# Substitutions in a helical minibinder against a bacterial bAvd-like protein

The target, a bacterial bAvd-like domain-containing protein, or possibly one domain of it: MKESPIFVKTFDLLKWVIGHTEKFPKTQRFFLAKRINDALFDFYELIGEAAKIKERQIVLLQQADVRLQRLKHYFRLALELRYVSFDQYTFLVKDAGEVGRLLGGWMKSLDNTRNHREGGSAGQR

The starting binder, 84 residues long: MSERQKRLRRLAESALKEAIELIDFAENEEEFQEIVGAIKKLIKMLEKNEEEGEEIDEEKLEEIAEWVFEKKAKLAERKLRKAA

The predicted pose of the binder on its target:
Amino acid sequence: MKESPIFVKTFDLLKWVIGHTEKFPKTQRFFLAKRINDALFDFYELIGEAAKIKERQIVLLQQADVRLQRLKHYFRLALELRYVSFDQYTFLVKDAGEVGRLLGGWMKSLDNTRNHREGGSAGQR
Amino acid sequence: MSERQKRLRRLAESALKEAIELIDFAENEEEFQEIVGAIKKLIKMLEKNEEEGEEIDEEKLEEIAEWVFEKKAKLAERKLRKAA
Repeated sequence: MKESPIFVKTFDLLKWVIGHTEKFPKTQRFFLAKRINDALFDFYELIGEAAKIKERQIVLLQQADVRLQRLKHYFRLALELRYVSFDQYTFLVKDAGEVGRLLGGWMKSLDNTRNHREGGSAGQR
Repeated sequence: MSERQKRLRRLAESALKEAIELIDFAENEEEFQEIVGAIKKLIKMLEKNEEEGEEIDEEKLEEIAEWVFEKKAKLAERKLRKAA
């Protein structure tokens, strides 16, 4: 079975982002550049864990959503500091938005699955 | 670099890390721009110190750092109230 779109898109976004943060002033290597990279690596790790750990899926995806929002906030800061161009910022927001839509769909599918599985007493016996 | 200047550089770095984290807590453009302003001042101070050897002004740094830590406490408290 092919890897789901969220993992493919996130990995592509990660490569693109690292390519830009590597060009930040060296004073930011352990500050803004690190915060941006950590948010996206954490996001990728959290969705990977959610795919493997069924009983914690919704919590892990909610935590991933937090990292995705942080990424966008930090990239807005990078724009204000002139470390990225407006075009690079809008590209990030667009791509992170697409990833966020996939994440939201994943979380919604878990609600629907839980609702349809409700009331099965035979499995609890 | 003197021990005092090493301590001031570490304080500036700590304040910068905290100020960057504050960006995630801003709820409007005014708050965002206030935090960006503090970040720009800290970055300028650190870059001049590293690249030009300019000593860090302790009074100026302490003013910025105090603002950052006070703002963090205020914004964190606000976020906790809304989550409750």

The site was mostly helical. On the target, F31, L32, Y74, L77 and L81 offered hydrophobic surface, alongside charged R35, R70, R76 and E80 and polar T27, Q28 and H73. The binder met it with its first two helices.

Nothing here was made or tested in a lab, so all structures and binding effects are predictions. Each mutant was built on and compared with the reference, meaning the best design up to that point.

## V to D at position 36, K to Q at position 40

Grafting both substitutions onto the reference was predicted to loosen its grip greatly. In the binder's second helix, V36 had rested against target E80, and K40 against target L81. The mutant could not be placed reliably. Aspartate beside E80 might cause repulsion, but neither substitution was tried alone.

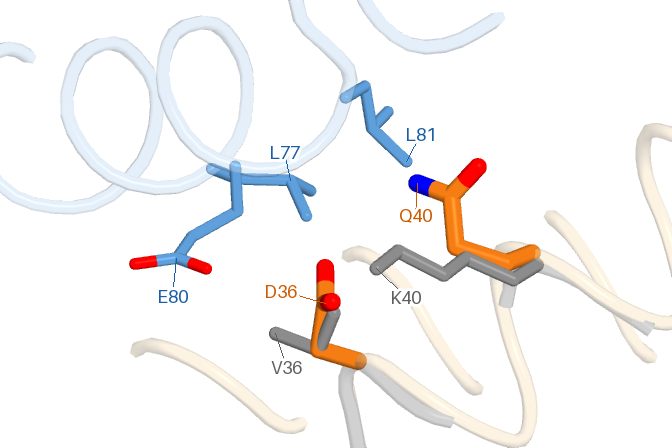
V to D at 36 and K to Q at 40, overlaid on the earlier pose near target L77, E80 and L81, with old side chains gray, new ones orange and target residues blue. Dashes in these pictures mark polar contacts in a single prediction; the description keeps to bonds found in a majority of the models.

## I to V at position 39, E to L at position 47

This pair gave much looser predicted binding. Binder V39 still reached target L77 and L81, as isoleucine had, though with one carbon fewer. Binder E47 had hydrogen-bonded to target T27, whereas leucine made no lasting contact. Thinner packing, the missing bond or both could have been responsible.

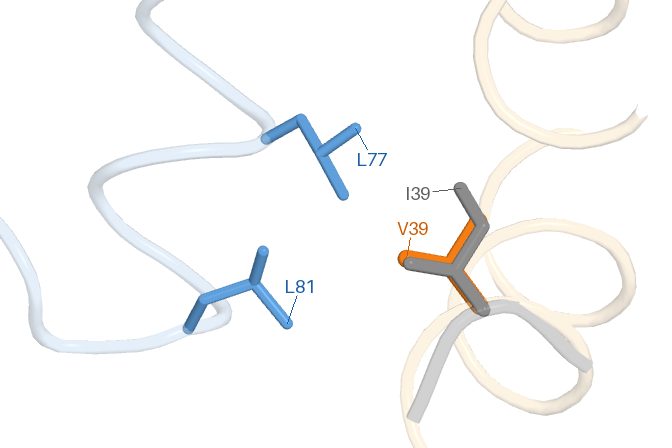
I to V at 39, with target L77 and L81.

## L to V at position 16, F to Y at position 32

With these substitutions, the modelled binder gripped the target far worse. Binder L16 had leaned on target F31, and binder F32 had lain against target R76 and E80. Valine is shorter and less suited to helices, while tyrosine needs room for a hydroxyl. With no trustworthy pose, the cause stayed unclear.

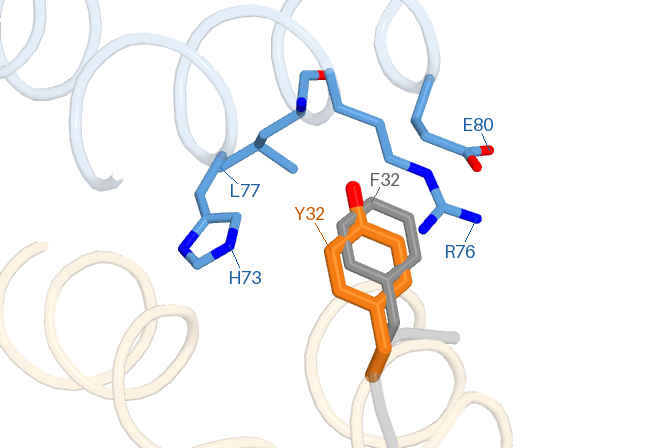
F to Y at 32, with target H73, R76, L77 and E80.

## F to V at position 32, Q to R at position 33

This mutant looked like a much worse binder than the reference in the prediction, and its placement was uncertain. Binder Q33 had only grazed target R76 and E80, so losing the broad F32 ring against those residues seemed the likelier cause. The new arginine might also have repelled R76.

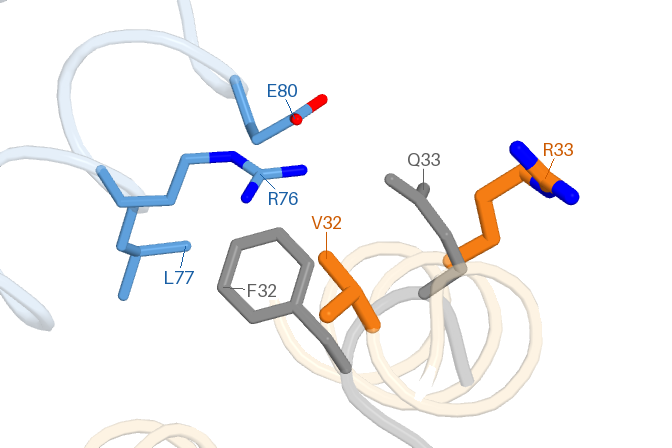
F to V at 32 and Q to R at 33, with target R76, L77 and E80.

## E to M at position 50

With methionine here, the binder was predicted to hold the target far less firmly, and no reliable pose emerged. Binder E50 had merely brushed target K26 and T27. Its charge may have complemented K26, but such light contact did not explain so large a drop.

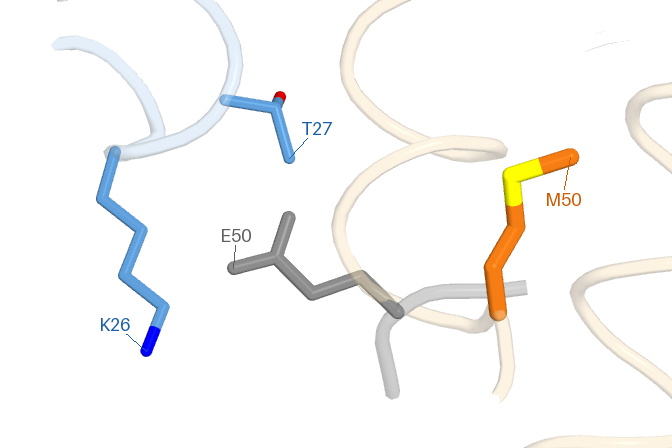
E to M at 50, overlaid on the earlier pose near target K26 and T27.

## E to R at position 13, K to Q at position 40

Adding these to the reference loosened its computed grip. Binder R13 lay against target F31 just as glutamate had. Binder Q40, however, only skimmed target E80 and L81, suggesting that lysine's longer carbon chain covered L81 better. Binder E47 also lost its hydrogen bond and packing with target T27.

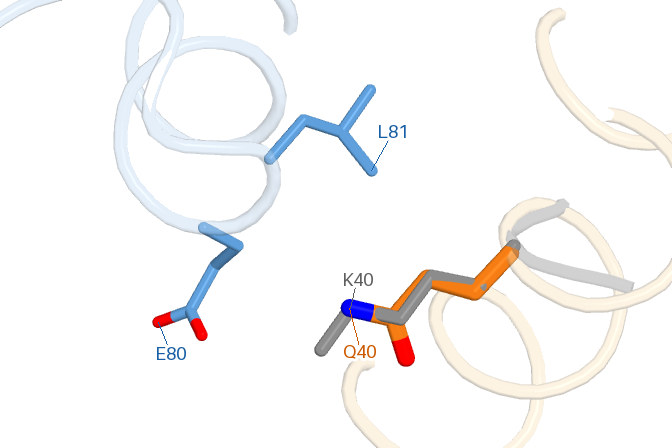
K to Q at 40, with target E80 and L81.

## D to L at position 24

Leucine here gave tighter predicted binding, and this mutant became the reference. In the binder's first helix, D24 had formed a salt bridge with target R70 and a hydrogen bond with target H73. Leucine gave up both and nestled against R70, H73 and Y74.

Those target residues carry polar groups, but they also present ring faces and a long aliphatic stem. Covering that surface was probably worth more than the polar bonds, which had to compete with water. Leucine also favors helices more than aspartate does.

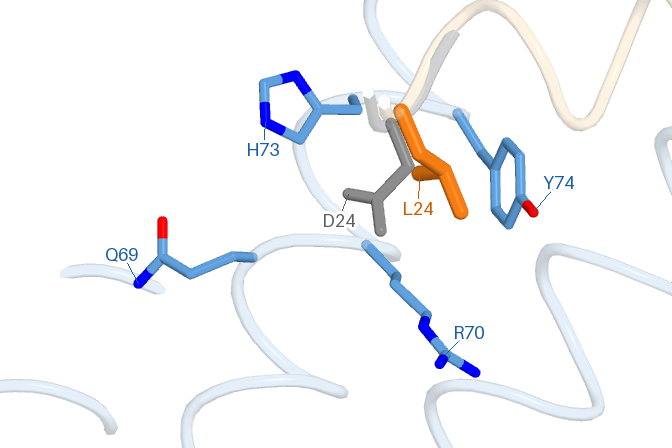
D to L at 24, with target Q69, R70, H73 and Y74.

## I to D at position 20, Q to N at position 33

With this pair, the binder was expected to grip far worse. Binder I20 had sat among target F31, L32, Y74 and L77. Aspartate abandoned that cluster, hydrogen-bonding to target Q28 and touching R35 instead. Binder N33 lost only a marginal contact, so putting a charge into the hydrophobic patch was the likely problem.

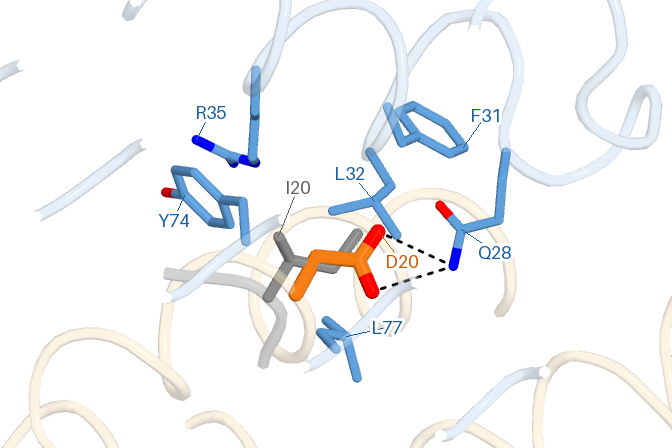
I to D at 20, with target Q28, F31, L32, R35, Y74 and L77.

## A to L at position 12, K to G at position 17

This mutant looked like a better binder in the model and replaced the reference. Binder position 12 made no sustained target contact with either residue. Binder K17 had lain against target F31, while G17 made a backbone hydrogen bond to target R35. Along the second helix, binder L46 and E50 settled against target T27, and E47 lost its hydrogen bond there.

Removing a long, positive side chain near R35 may have eased the fit. Leucine could also have stabilized the binder's helix, so the credit could not be divided.

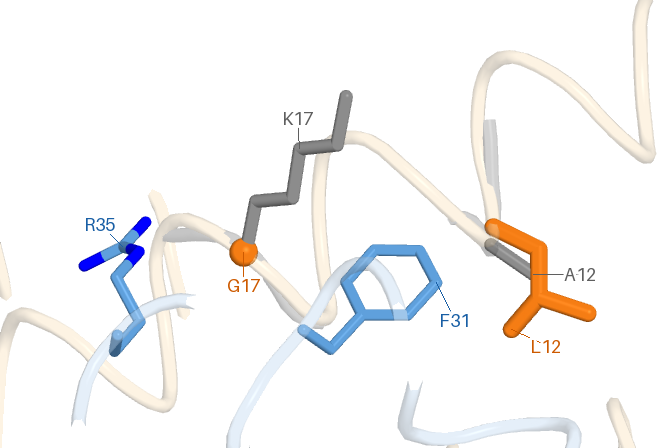
K to G at 17 and A to L at 12, with target F31 and R35.

## G to D at position 17

With aspartate, the binder held the target about as firmly in the prediction, and glycine stayed. Binder D17 traded the backbone bond for a salt bridge to target R35 and contact with F31. Binder I20 and E21 also engaged R35. The extra contacts brought no net gain, but suggested that the position did not specifically need glycine.

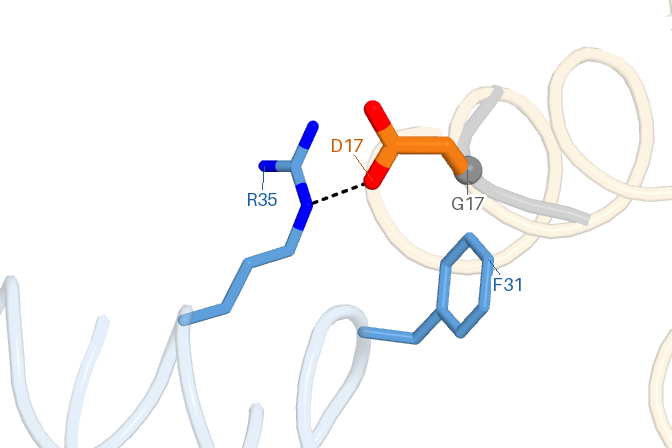
G to D at 17, with target F31 and R35.

## L to W at position 24, V to R at position 36

Grafting these onto the reference greatly weakened its predicted grip. Binder W24 kept target R70 and H73 and reached V66 and Q69, but left Y74. Binder R36 lay against target L77 and E80 without forming a salt bridge.

Binder E21 gained salt bridges to target R35 and R70, yet binder I39 came off target L81, and binder E50 off target T27. The bulkier side chains may have shifted the binder out of its seat.

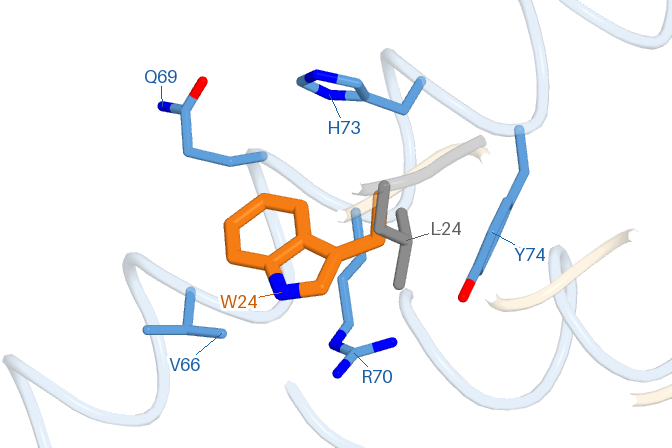
L to W at 24, with target V66, Q69, R70, H73 and Y74.

## L to R at position 24, I to A at position 39

Predicted binding was far looser for this pair. Binder R24 kept leucine's partners and hydrogen-bonded to target Y74, but brought a positive charge close to target R70. Binder A39 no longer reached target L77 or L81. Repulsion and lost hydrophobic packing were both plausible causes, and new bonds from binder E21 to target R35 and Y74 did not compensate.

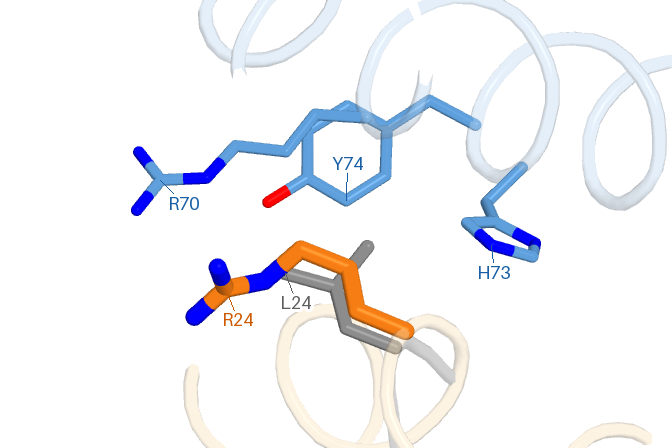
L to R at 24, with target R70, H73 and Y74.

## F to E at position 32, L to F at position 46

With these substitutions, the modelled grip was much worse. Binder E32 formed a salt bridge with target R76, but the ring's packing against R76 and E80 disappeared, as did binder E29's bridge to R76. Binder F46 kept target T27 and added F31. Swapping one bridge for another while losing the F32 ring probably hurt, although F46 could have contributed.

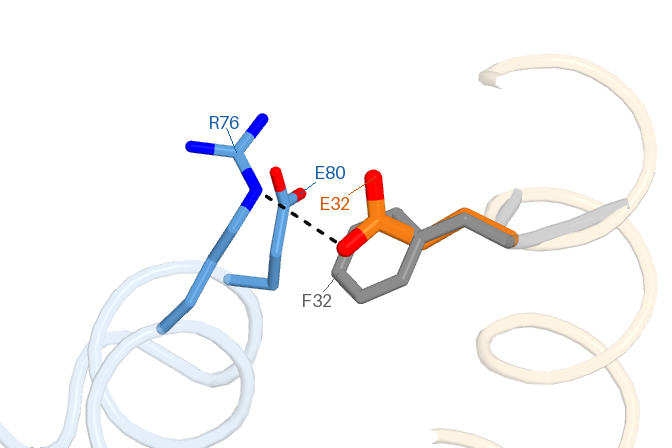
F to E at 32, with target R76 and E80.

## E to R at position 21

This mutant was predicted to bind neither better nor worse than the reference, which stayed in place. Binder E21 had made only glancing contact with target R35 and Y74. Arginine sat near the like charges of target R35 and R70 at no evident cost, perhaps because it could remain in water.

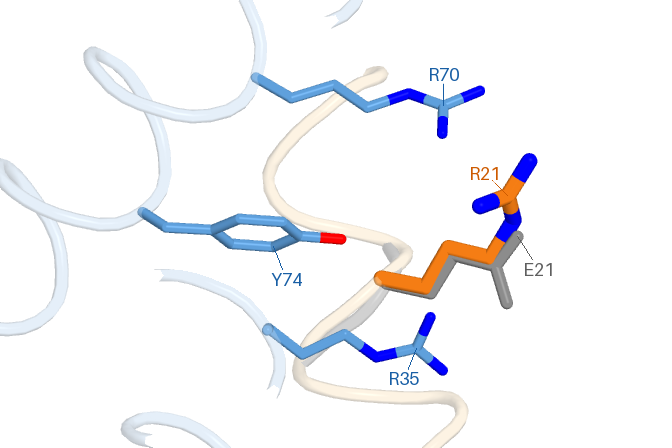
E to R at 21, with target R35, R70 and Y74.

## E to R at position 29

With this charge reversal, the binder held the target less firmly in the model. Binder E29 had formed a salt bridge with target R76, and arginine found no stable partner. Since nothing else was substituted, this was good evidence that an acid suited the position.

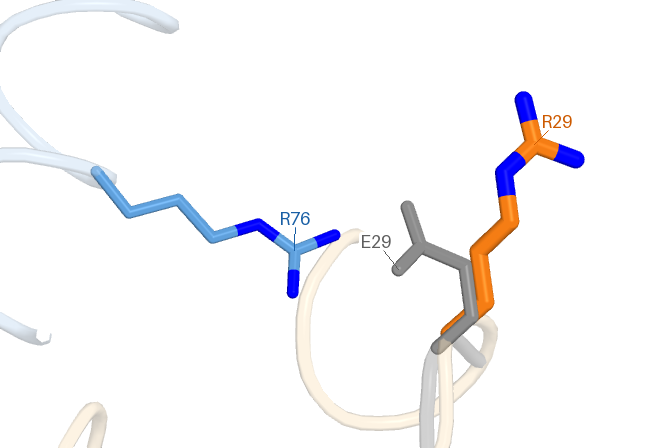
E to R at 29, with target R76.

## I to V at position 43

Putting valine into the reference left its predicted grip about the same, and isoleucine was kept. Binder I43 had rested on target L81, while valine only brushed target Q28 and Y83. That contact with L81 seemed dispensable, perhaps because binder positions 39 and 40 also covered it.

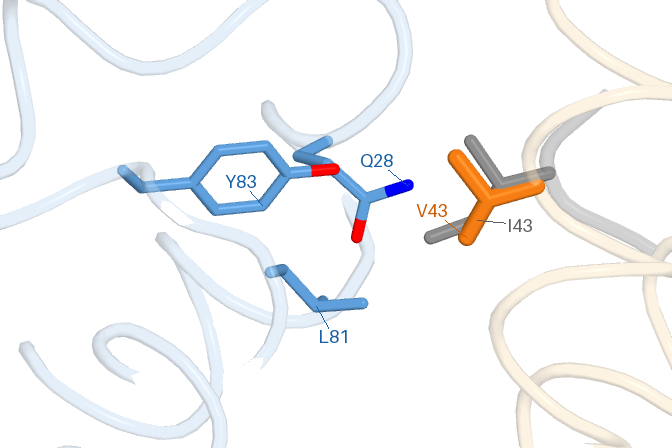
I to V at 43, with target Q28, L81 and Y83.

## What this target wants from a binder

The best design carried A to L at position 12, K to G at position 17 and D to L at position 24. It had a confidently modelled interface and was predicted to bind far better than the start.

Its sequence: MSERQKRLRRLLESALGEAIELILFAENEEEFQEIVGAIKKLIKMLEKNEEEGEEIDEEKLEEIAEWVFEKKAKLAERKLRKAA

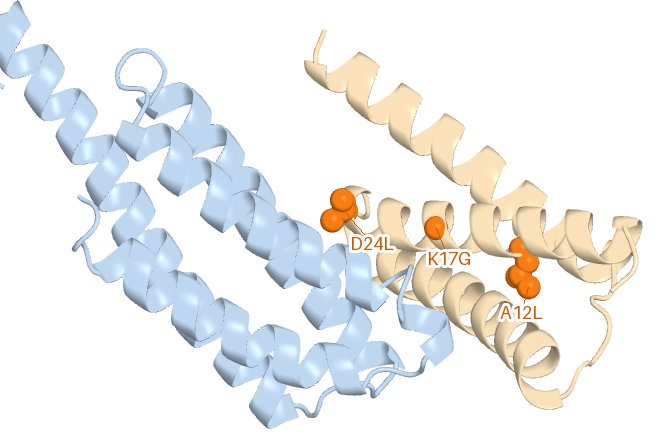
The final complex, with the target pale blue, the binder pale orange and side chains that differ from the start as orange spheres.

The predictions favored a hydrophobic first helix: binder I20 among target F31, L32, Y74 and L77, flanked by binder L16 and I23, with binder L24 across target R70, H73 and Y74. At binder position 17, glycine and aspartate served about equally beside target R35.

On the second helix, they favored an acid at position 29 for target R76, F32 against target R76 and E80, compact V36 by target E80, and I39 and K40 over target L81. Binder L46, E47 and E50 met target T27, and replacing E50 with methionine was costly. Binder positions 21 and 43 tolerated the substitutions tried.

The predictions argued against arginine at binder position 29 and, less directly because substitutions came in pairs, against a charge at 20 or 36, tryptophan or arginine at 24, shorter side chains at 39, and replacing F32. Extra salt bridges did not make up for disrupted packing.